Designing an antibody against a SinR family protein

A largely helical, polar surface poses a chemical problem: its charges and hydrogen-bonding groups are already well served by water, so a binder must replace that water with accurately placed partners. This site, on a SinR family protein from Actinomycetes, mixes such groups with a few aromatic and aliphatic side chains.

Target sequence: MTAYLVSYDLKAPGKNYDSLIKYLKSHTNWWHHLGSTWVIVTNLSATQLRDGIAEHADDNDKFLVVKSGGIGAWSGFSTEGSEWLRKQL

Starting antibody Fv: VH: QVHLVQSGSELKKPGASVKVSCKASGYTLTDLTIKWVRQAPGQGLEWMGWIDAEEGKLAYAQGFTGRFVFSLDTSVDTAFLEISSLKTEDTGIYYCATIDYYGPNRDRRIPAGYGVWGRGTLVTVSS VL: QSVLTQPPSASGTPGQSVNISCSGSSSDFGIGPVYWYQQLPGTAPKLLIYRNDKRPSGVPDRFSGSKSDTSASLAISGLRSEDEADYYCATLISNVYAMLFGGGTKLTVL

Predicted starting complex, target first:
Amino acid sequence: MTAYLVSYDLKAPGKNYDSLIKYLKSHTNWWHHLGSTWVIVTNLSATQLRDGIAEHADDNDKFLVVKSGGIGAWSGFSTEGSEWLRKQL
Amino acid sequence: QVHLVQSGSELKKPGASVKVSCKASGYTLTDLTIKWVRQAPGQGLEWMGWIDAEEGKLAYAQGFTGRFVFSLDTSVDTAFLEISSLKTEDTGIYYCATIDYYGPNRDRRIPAGYGVWGRGTLVTVSS
Amino acid sequence: QSVLTQPPSASGTPGQSVNISCSGSSSDFGIGPVYWYQQLPGTAPKLLIYRNDKRPSGVPDRFSGSKSDTSASLAISGLRSEDEADYYCATLISNVYAMLFGGGTKLTVL
Repeated sequence: MTAYLVSYDLKAPGKNYDSLIKYLKSHTNWWHHLGSTWVIVTNLSATQLRDGIAEHADDNDKFLVVKSGGIGAWSGFSTEGSEWLRKQL
Repeated sequence: QVHLVQSGSELKKPGASVKVSCKASGYTLTDLTIKWVRQAPGQGLEWMGWIDAEEGKLAYAQGFTGRFVFSLDTSVDTAFLEISSLKTEDTGIYYCATIDYYGPNRDRRIPAGYGVWGRGTLVTVSS
Repeated sequence: QSVLTQPPSASGTPGQSVNISCSGSSSDFGIGPVYWYQQLPGTAPKLLIYRNDKRPSGVPDRFSGSKSDTSASLAISGLRSEDEADYYCATLISNVYAMLFGGGTKLTVL
């Protein structure tokens, strides 16, 4: 299982947004406490996760998938959101 | 343009082993997931699993978790399927496939489905 | 195991339209895309439709796809004799990257 930071910038978010959200939530373990940034825990490669996201987006949308290095810092999340990051990053 | 070139036909006896190769060109193998698909004579397409270069990630379909081994040699951009303890039921064509991409340049690759296929490798297992 | 169901055969005459169905459970067709493949005798499969209804470059617009929660359809209009082939639907279970194929449909152009 690998933790990936996923961030996107959608040009027209109303069209495919629901299907993208469903896709991201279909993974074994996920974190979504920012607008357009998630942490996804999966057995997929970064390439496979990127290509899965692209199936739910327009050709002009932008995505970034980066493997967690295991070190992070954050502020402003709930206790549950913070504990999740401590365990999964 | 990604191209997949597969090794030639194999004739084997039951109990032997075979290693099918699938050489990628156009992209490096480190940028691709390779899927393997079997087609027994007169039968449909059967997904066997995938392999990816990232951290040795792979998955096998149910029924392919034993005698079937996927591997990669990224130094020569080649994926391999090895089948051990061959049975007559293993007779068929073995395809490798990968995703096709489009877009204005390689930094803006957009997936266009699994449209890049090798020509297939016929493996015949008979006594 | 295949969990997608296709009719084993279909037929039409030149110039007609034909639909080839593909059905499965809602979990098989949930969030994953549907692909359609054409396989001419002795050749590797050729992708006709990806992401439910999109055509790769070089596939004529007489091929079209559609998808619902539990089914998908390939429509071929203006049938030609060269369309005689086997046709497979497939769906990608994108969160585990598993692919499920239909059993295939043999299309005969009479």

All structures and binding effects here come from computer prediction, not from experiment. Antibody residues carry HC (heavy chain) or LC (light chain), and unlabelled residues belong to the target. Numbering runs sequentially along each chain. Each variant is built on and compared with the best design so far, called the reference. Swaps arrive together, so their individual effects remain inferences.

The first variant, HC p.Pro104Gly + HC p.Ala112Arg + LC p.Asn95Pro + LC p.Tyr97His, is predicted to improve binding. In CDR-L3, LC Tyr97 lies against Leu44 and Gln48, whereas the smaller histidine keeps Leu44 and both touches and hydrogen-bonds to Tyr23. LC Pro95 trades a hydrogen bond with the Ser26 backbone for packing against His27. Neither CDR-H3 swap makes lasting contact. The new hold on Tyr23 may outweigh the hydrogen bonds lost here and elsewhere. This variant becomes the reference.

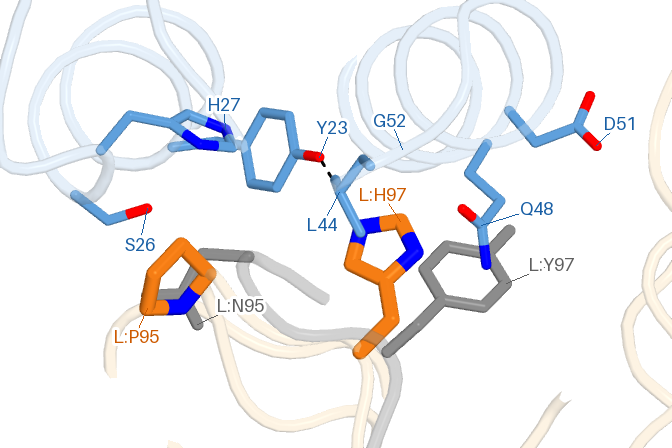
LC p.Tyr97His + LC p.Asn95Pro near Tyr23, Ser26, His27 and Leu44, with old side chains gray, new ones orange and target residues blue. In every panel, a dashed line is a polar contact in that particular model; only those that persist from model to model count as bonds in the text.

HC p.Asp52Glu + LC p.Pro33Phe + LC p.Ser94Ile + LC p.His97Tyr ranks worse. Lengthening the CDR-H2 acid removes its hydrogen bond to Ser45, and restoring LC Tyr97 removes the one to Tyr23. LC Phe33 adds His56 and LC Ile94 adds Ser26 and His27, but extra packing apparently does not compensate.

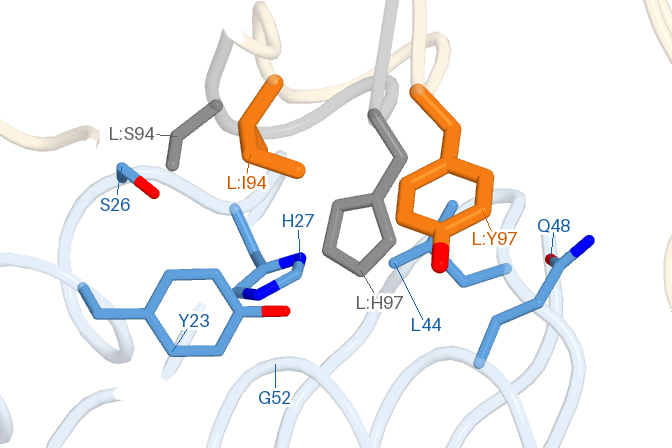
LC p.His97Tyr + LC p.Ser94Ile near Tyr23, Ser26, His27 and Gln48.

With HC p.Thr33Asn + HC p.Arg108Thr + HC p.Pro111Lys + LC p.Pro95Tyr, the design ranks far worse. HC Pro111 in CDR-H3 rests on helical Ala54, a compact contact that the flexible, charged lysine does not keep. LC Tyr95 shifts from His27 to Ser26, HC Asn33 stays against Gln48, and HC Thr108 meets Arg50. Losing both prolines may loosen the loops.

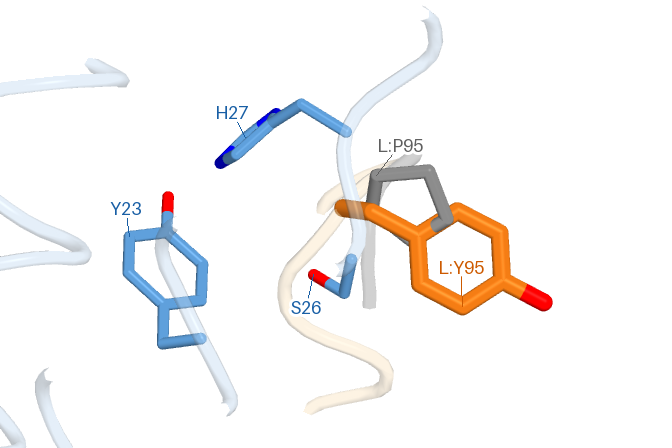
LC p.Pro95Tyr beside Tyr23, Ser26 and His27.

HC p.Asp52Leu + HC p.Tyr101Arg + HC p.Arg108Ser + LC p.His97Tyr is predicted to destabilize the complex severely. HC Tyr101 in CDR-H3 packs and hydrogen-bonds with Asp51. Arginine forms a salt bridge there but brings positive charge close to Arg50, which may offset the attraction. The hydrogen bonds from HC position 52 to Ser45 and LC position 97 to Tyr23 also disappear.

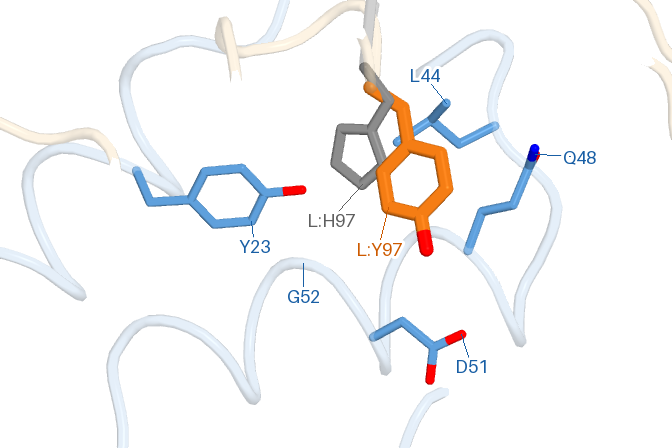
LC p.His97Tyr among Tyr23, Leu44 and Gln48.

Predicted binding is impaired by HC p.Glu55Phe + HC p.Tyr101Glu + LC p.Val96Thr. HC Glu55 in CDR-H2 forms a salt bridge with Lys67 on a target strand, and phenylalanine finds no replacement partner. HC Glu101 leaves Asp51, as one might expect of two acids. LC position 96 only grazes Leu44 either way.

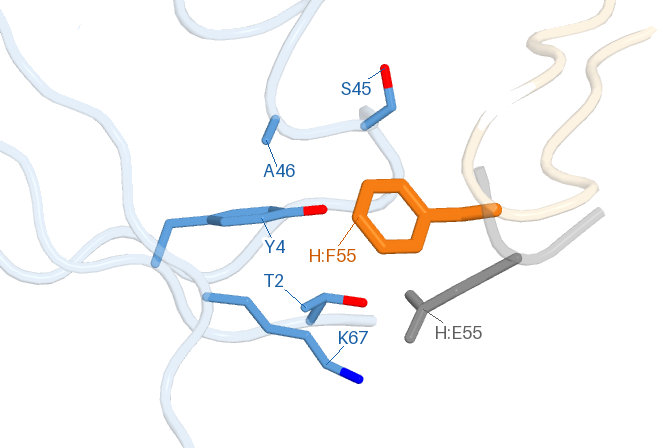
HC p.Glu55Phe near Tyr4, Ser45 and Lys67.

HC p.Thr33Ser + HC p.Arg108Asn + LC p.Ser94Tyr is predicted to stabilize the complex. LC Ser94 touches only Tyr23, while tyrosine also reaches His56, packing and hydrogen-bonding with it. Its ring and hydroxyl seem to suit this partly polar aromatic patch. In CDR-H1, HC Ser33 hydrogen-bonds to Gln48 where threonine merely touches it. HC Asn108 gives up only marginal contacts. All three swaps enter the reference.

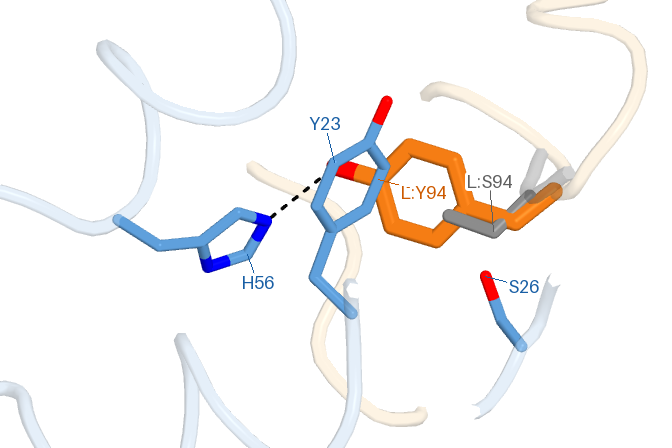
LC p.Ser94Tyr beside Tyr23, Ser26 and His56.

The variant HC p.Tyr101Glu + HC p.Ile110Leu + LC p.Ile31Leu ranks worse. Both leucines preserve their contacts: HC position 110 with Asp59, and LC position 31, in CDR-L1, with Ser19, Lys22, Tyr23 and His56. The visible change is HC Glu101 abandoning Asp51, making that the likeliest cause.

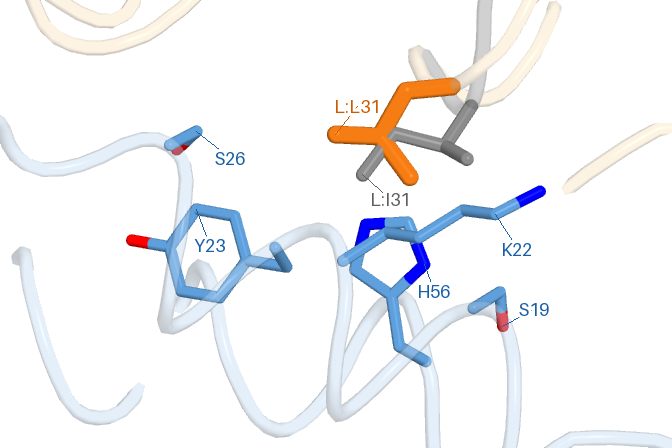
LC p.Ile31Leu against Ser19, Lys22, Tyr23 and His56.

HC p.Tyr101Trp + HC p.Tyr102Asn + LC p.Tyr94Ala + LC p.Val96His is predicted to impair binding. HC Trp101 fails to hold Asp51, so a ring alone seems insufficient. LC Ala94 keeps Tyr23 but cannot reach His56, and LC Ile31 slips off Ser19 and Tyr23. The other swapped positions make little or no contact before or after.

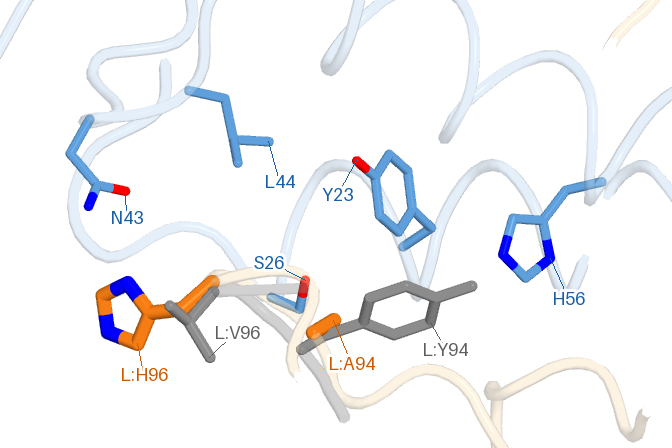
LC p.Tyr94Ala + LC p.Val96His near Tyr23, Leu44 and His56.

A far worse ranking follows HC p.Asp52Leu + HC p.Tyr101Ile + HC p.Pro111Lys + LC p.Tyr94Trp. The first two remove the groups that hydrogen-bond to Ser45 and Asp51. HC Lys111 leaves Asp51 and Ala54, and LC Trp94 retains only Tyr23. The whole antibody shifts on the target, so the damage is hard to apportion.

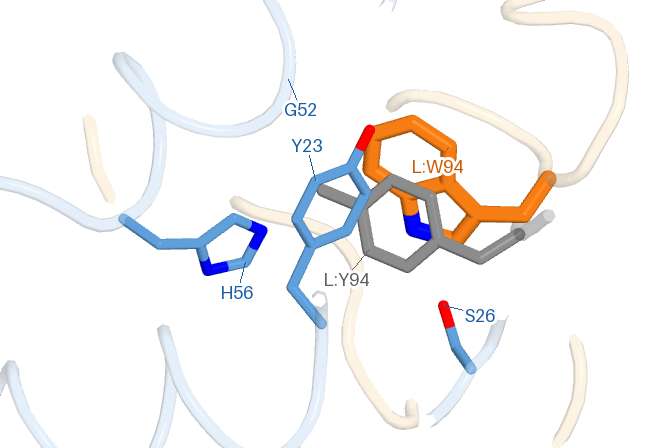
LC p.Tyr94Trp near Tyr23 and His56.

HC p.Tyr102Arg + LC p.Arg51Ala + LC p.Pro95Val is predicted to impair binding sharply. LC Arg51 in CDR-L2 forms salt bridges with Glu55 and Asp59, which alanine cannot do, and LC Tyr35 also loses its hydrogen bond to Glu55. LC Val95 still touches His27, and HC position 102 remains unengaged. Leaving the acidic patch without its countercharge is a plausible cause.

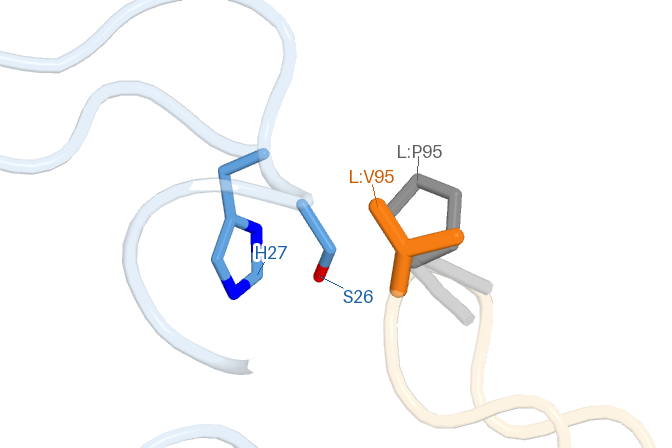
LC p.Pro95Val beside Ser26 and His27.

The combination HC p.Trp50Tyr + HC p.Arg109Gln + HC p.Ile110His + LC p.His97Val ranks far worse. Some changes look attractive: HC Gln109 removes a positive charge near Arg50, and HC His110 adds Ala54, Phe63 and a hydrogen bond to the Asp58 backbone. However, LC Val97 loses Tyr23, and HC Tyr50 gives up Leu44 while gaining a hydrogen bond to Gln48. These losses may dominate.

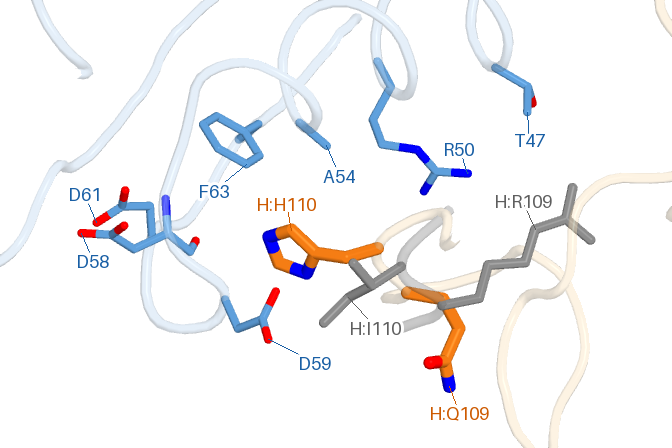
HC p.Ile110His + HC p.Arg109Gln near Arg50, Ala54, Asp58, Asp59 and Phe63.

HC p.Glu54Lys + LC p.Pro33His + LC p.Pro95Asn is predicted to destabilize the complex greatly. HC Glu54 in CDR-H2 hydrogen-bonds to the backbone of Ala46 and Thr47 at the start of a helix, where exposed amide groups generally favor an acid. Lysine keeps only a side-chain bond to Thr47. LC His33 gains His56 and LC Asn95 bonds to the Ser26 backbone, apparently without making up the loss.

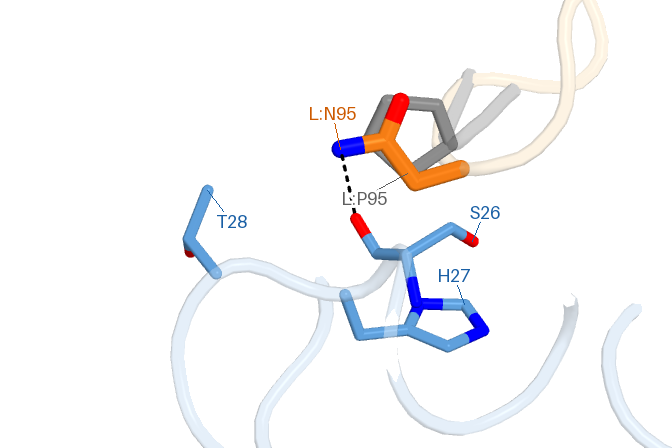
LC p.Pro95Asn beside Ser26 and His27.

HC p.Arg112Gly + LC p.Pro95Asn + LC p.His97Tyr, which restores two starting CDR-L3 residues, ranks far worse. LC Tyr97 hydrogen-bonds to Asp51 and LC Asn95 to the Ser26 backbone, but they leave Tyr23, Leu44 and His27. HC Gly112 forfeits only a glancing contact with Glu55. Elsewhere, the LC Arg51 salt bridge to Asp59 breaks. Which partners are engaged seems to matter more than simply adding hydrogen bonds.

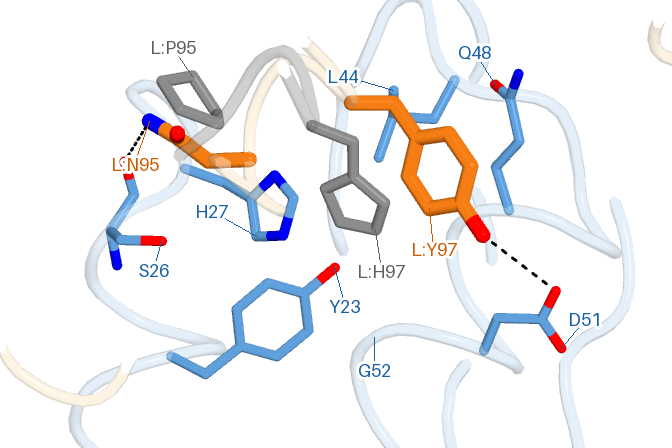
LC p.His97Tyr + LC p.Pro95Asn near Tyr23, Ser26, His27 and Asp51.

With HC p.Glu55Asp + HC p.Arg112Lys + LC p.Ile31Tyr, the complex is predicted to be destabilized. The shorter HC Asp55 scarcely reaches Lys67, and HC Lys112 has no stable partner. LC Tyr31 keeps Lys22 but loses Ser19, Tyr23 and His56, suggesting a poorer fit than isoleucine.

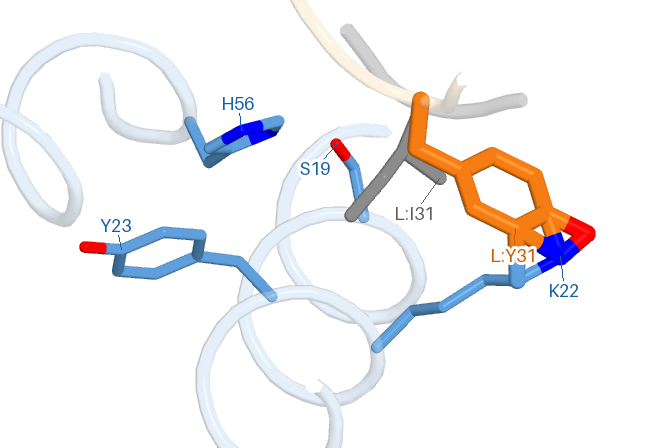
LC p.Ile31Tyr near Ser19, Lys22, Tyr23 and His56.

HC p.Lys57Leu + HC p.Tyr101Phe + HC p.Tyr102Thr ranks worse. HC Phe101 still lies against Asp51 but lacks the hydroxyl to bond with it. In CDR-H2, HC Leu57 keeps Leu44 and Ser45 while losing Asn43 and the hydrogen bond to Thr2. HC position 102 stays out of contact. Both engaged positions thus lose a polar group, which may explain the drop.

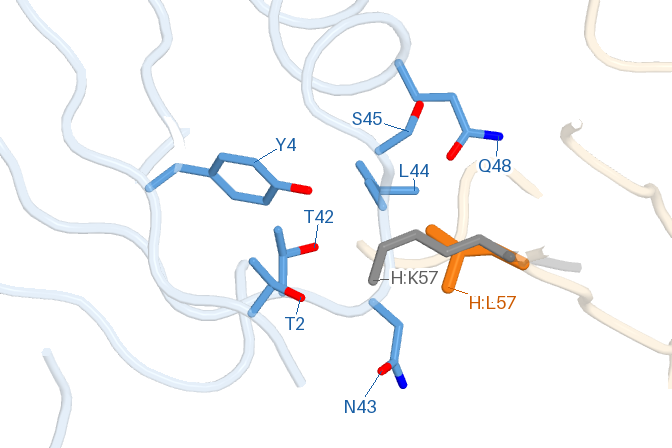
HC p.Lys57Leu near Thr2, Asn43, Leu44 and Ser45.

HC p.Glu55Ser + HC p.Lys57Asn + LC p.Ile31Trp ranks about the same, leaving the reference in place. HC Ser55 exchanges the Lys67 salt bridge for contact with Ser45, and HC Asn57 hydrogen-bonds to the Asn43 backbone instead of Thr2. LC Trp31 covers Lys22, Tyr23 and His56, losing Ser19. The salt bridge therefore appears dispensable in this combination.

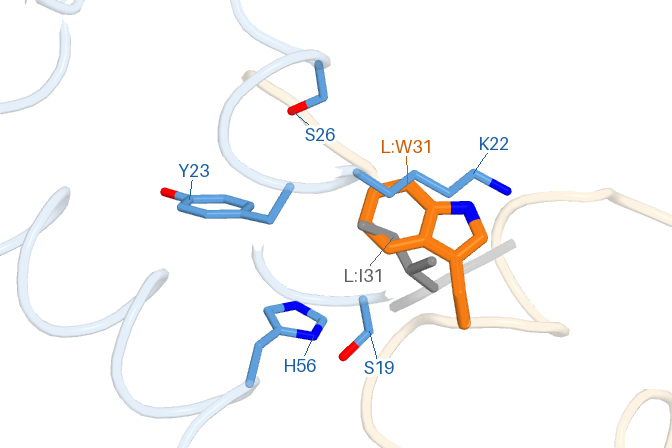
LC p.Ile31Trp beside Ser19, Lys22, Tyr23 and His56.

HC p.Glu54Asp + HC p.Tyr101Ile + LC p.Tyr94Trp is predicted to impair binding severely. HC Asp54 has the same charge as glutamate but seems too short to bond with Ala46 and Thr47. HC Ile101 loses Asp51. LC Trp94 lies against Tyr23, Glu55 and His56, but without tyrosine's hydrogen bond.

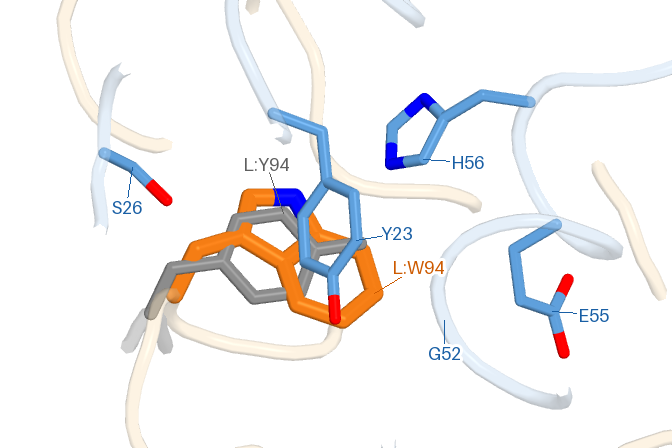
LC p.Tyr94Trp near Tyr23, Glu55 and His56.

The best design overall is the sixth variant, which ranks far better than the start and has a confidently predicted interface. It carries HC p.Thr33Ser + HC p.Pro104Gly + HC p.Arg108Asn + HC p.Ala112Arg + LC p.Ser94Tyr + LC p.Asn95Pro + LC p.Tyr97His.

Final sequences: VH: QVHLVQSGSELKKPGASVKVSCKASGYTLTDLSIKWVRQAPGQGLEWMGWIDAEEGKLAYAQGFTGRFVFSLDTSVDTAFLEISSLKTEDTGIYYCATIDYYGGNRDNRIPRGYGVWGRGTLVTVSS VL: QSVLTQPPSASGTPGQSVNISCSGSSSDFGIGPVYWYQQLPGTAPKLLIYRNDKRPSGVPDRFSGSKSDTSASLAISGLRSEDEADYYCATLIYPVHAMLFGGGTKLTVL

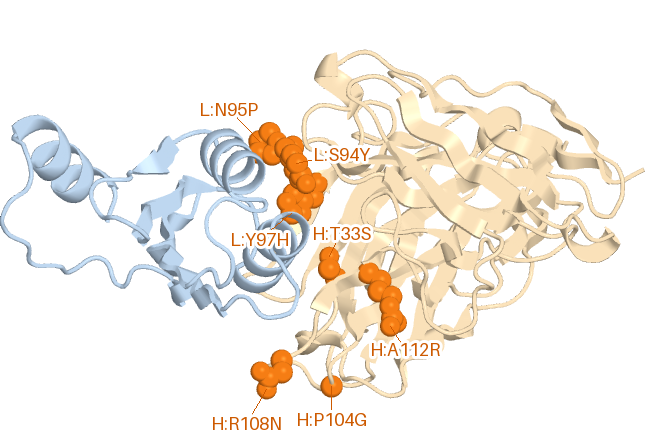
The final complex, with the target pale blue, the binder pale orange and side chains that differ from the start as orange spheres.

On this target, the predictions favor polar rings around Tyr23 and His56, supplied by LC His97 and LC Tyr94, with LC Pro95 against His27 and LC Ile31 packed alongside. At the helix start around Ser45 to Gln48, they favor acids of particular lengths, HC Asp52 and HC Glu54, supported by the small hydroxyl of HC Ser33 and the broad ring of HC Trp50. Asp51 appears best served by HC Tyr101, since every variant replacing it ranks worse. Compact HC Pro111 suits Ala54, and positive LC Arg51 suits Glu55 and Asp59. HC positions 55 and 57 and LC position 31 tolerate at least one alternative combination.

Although no swap is tested alone, the predictions argue against putting a charge at HC position 101, shortening or reversing the charge of HC Glu54, removing LC Arg51, or trading these well-placed hydrogen bonds for extra bulk.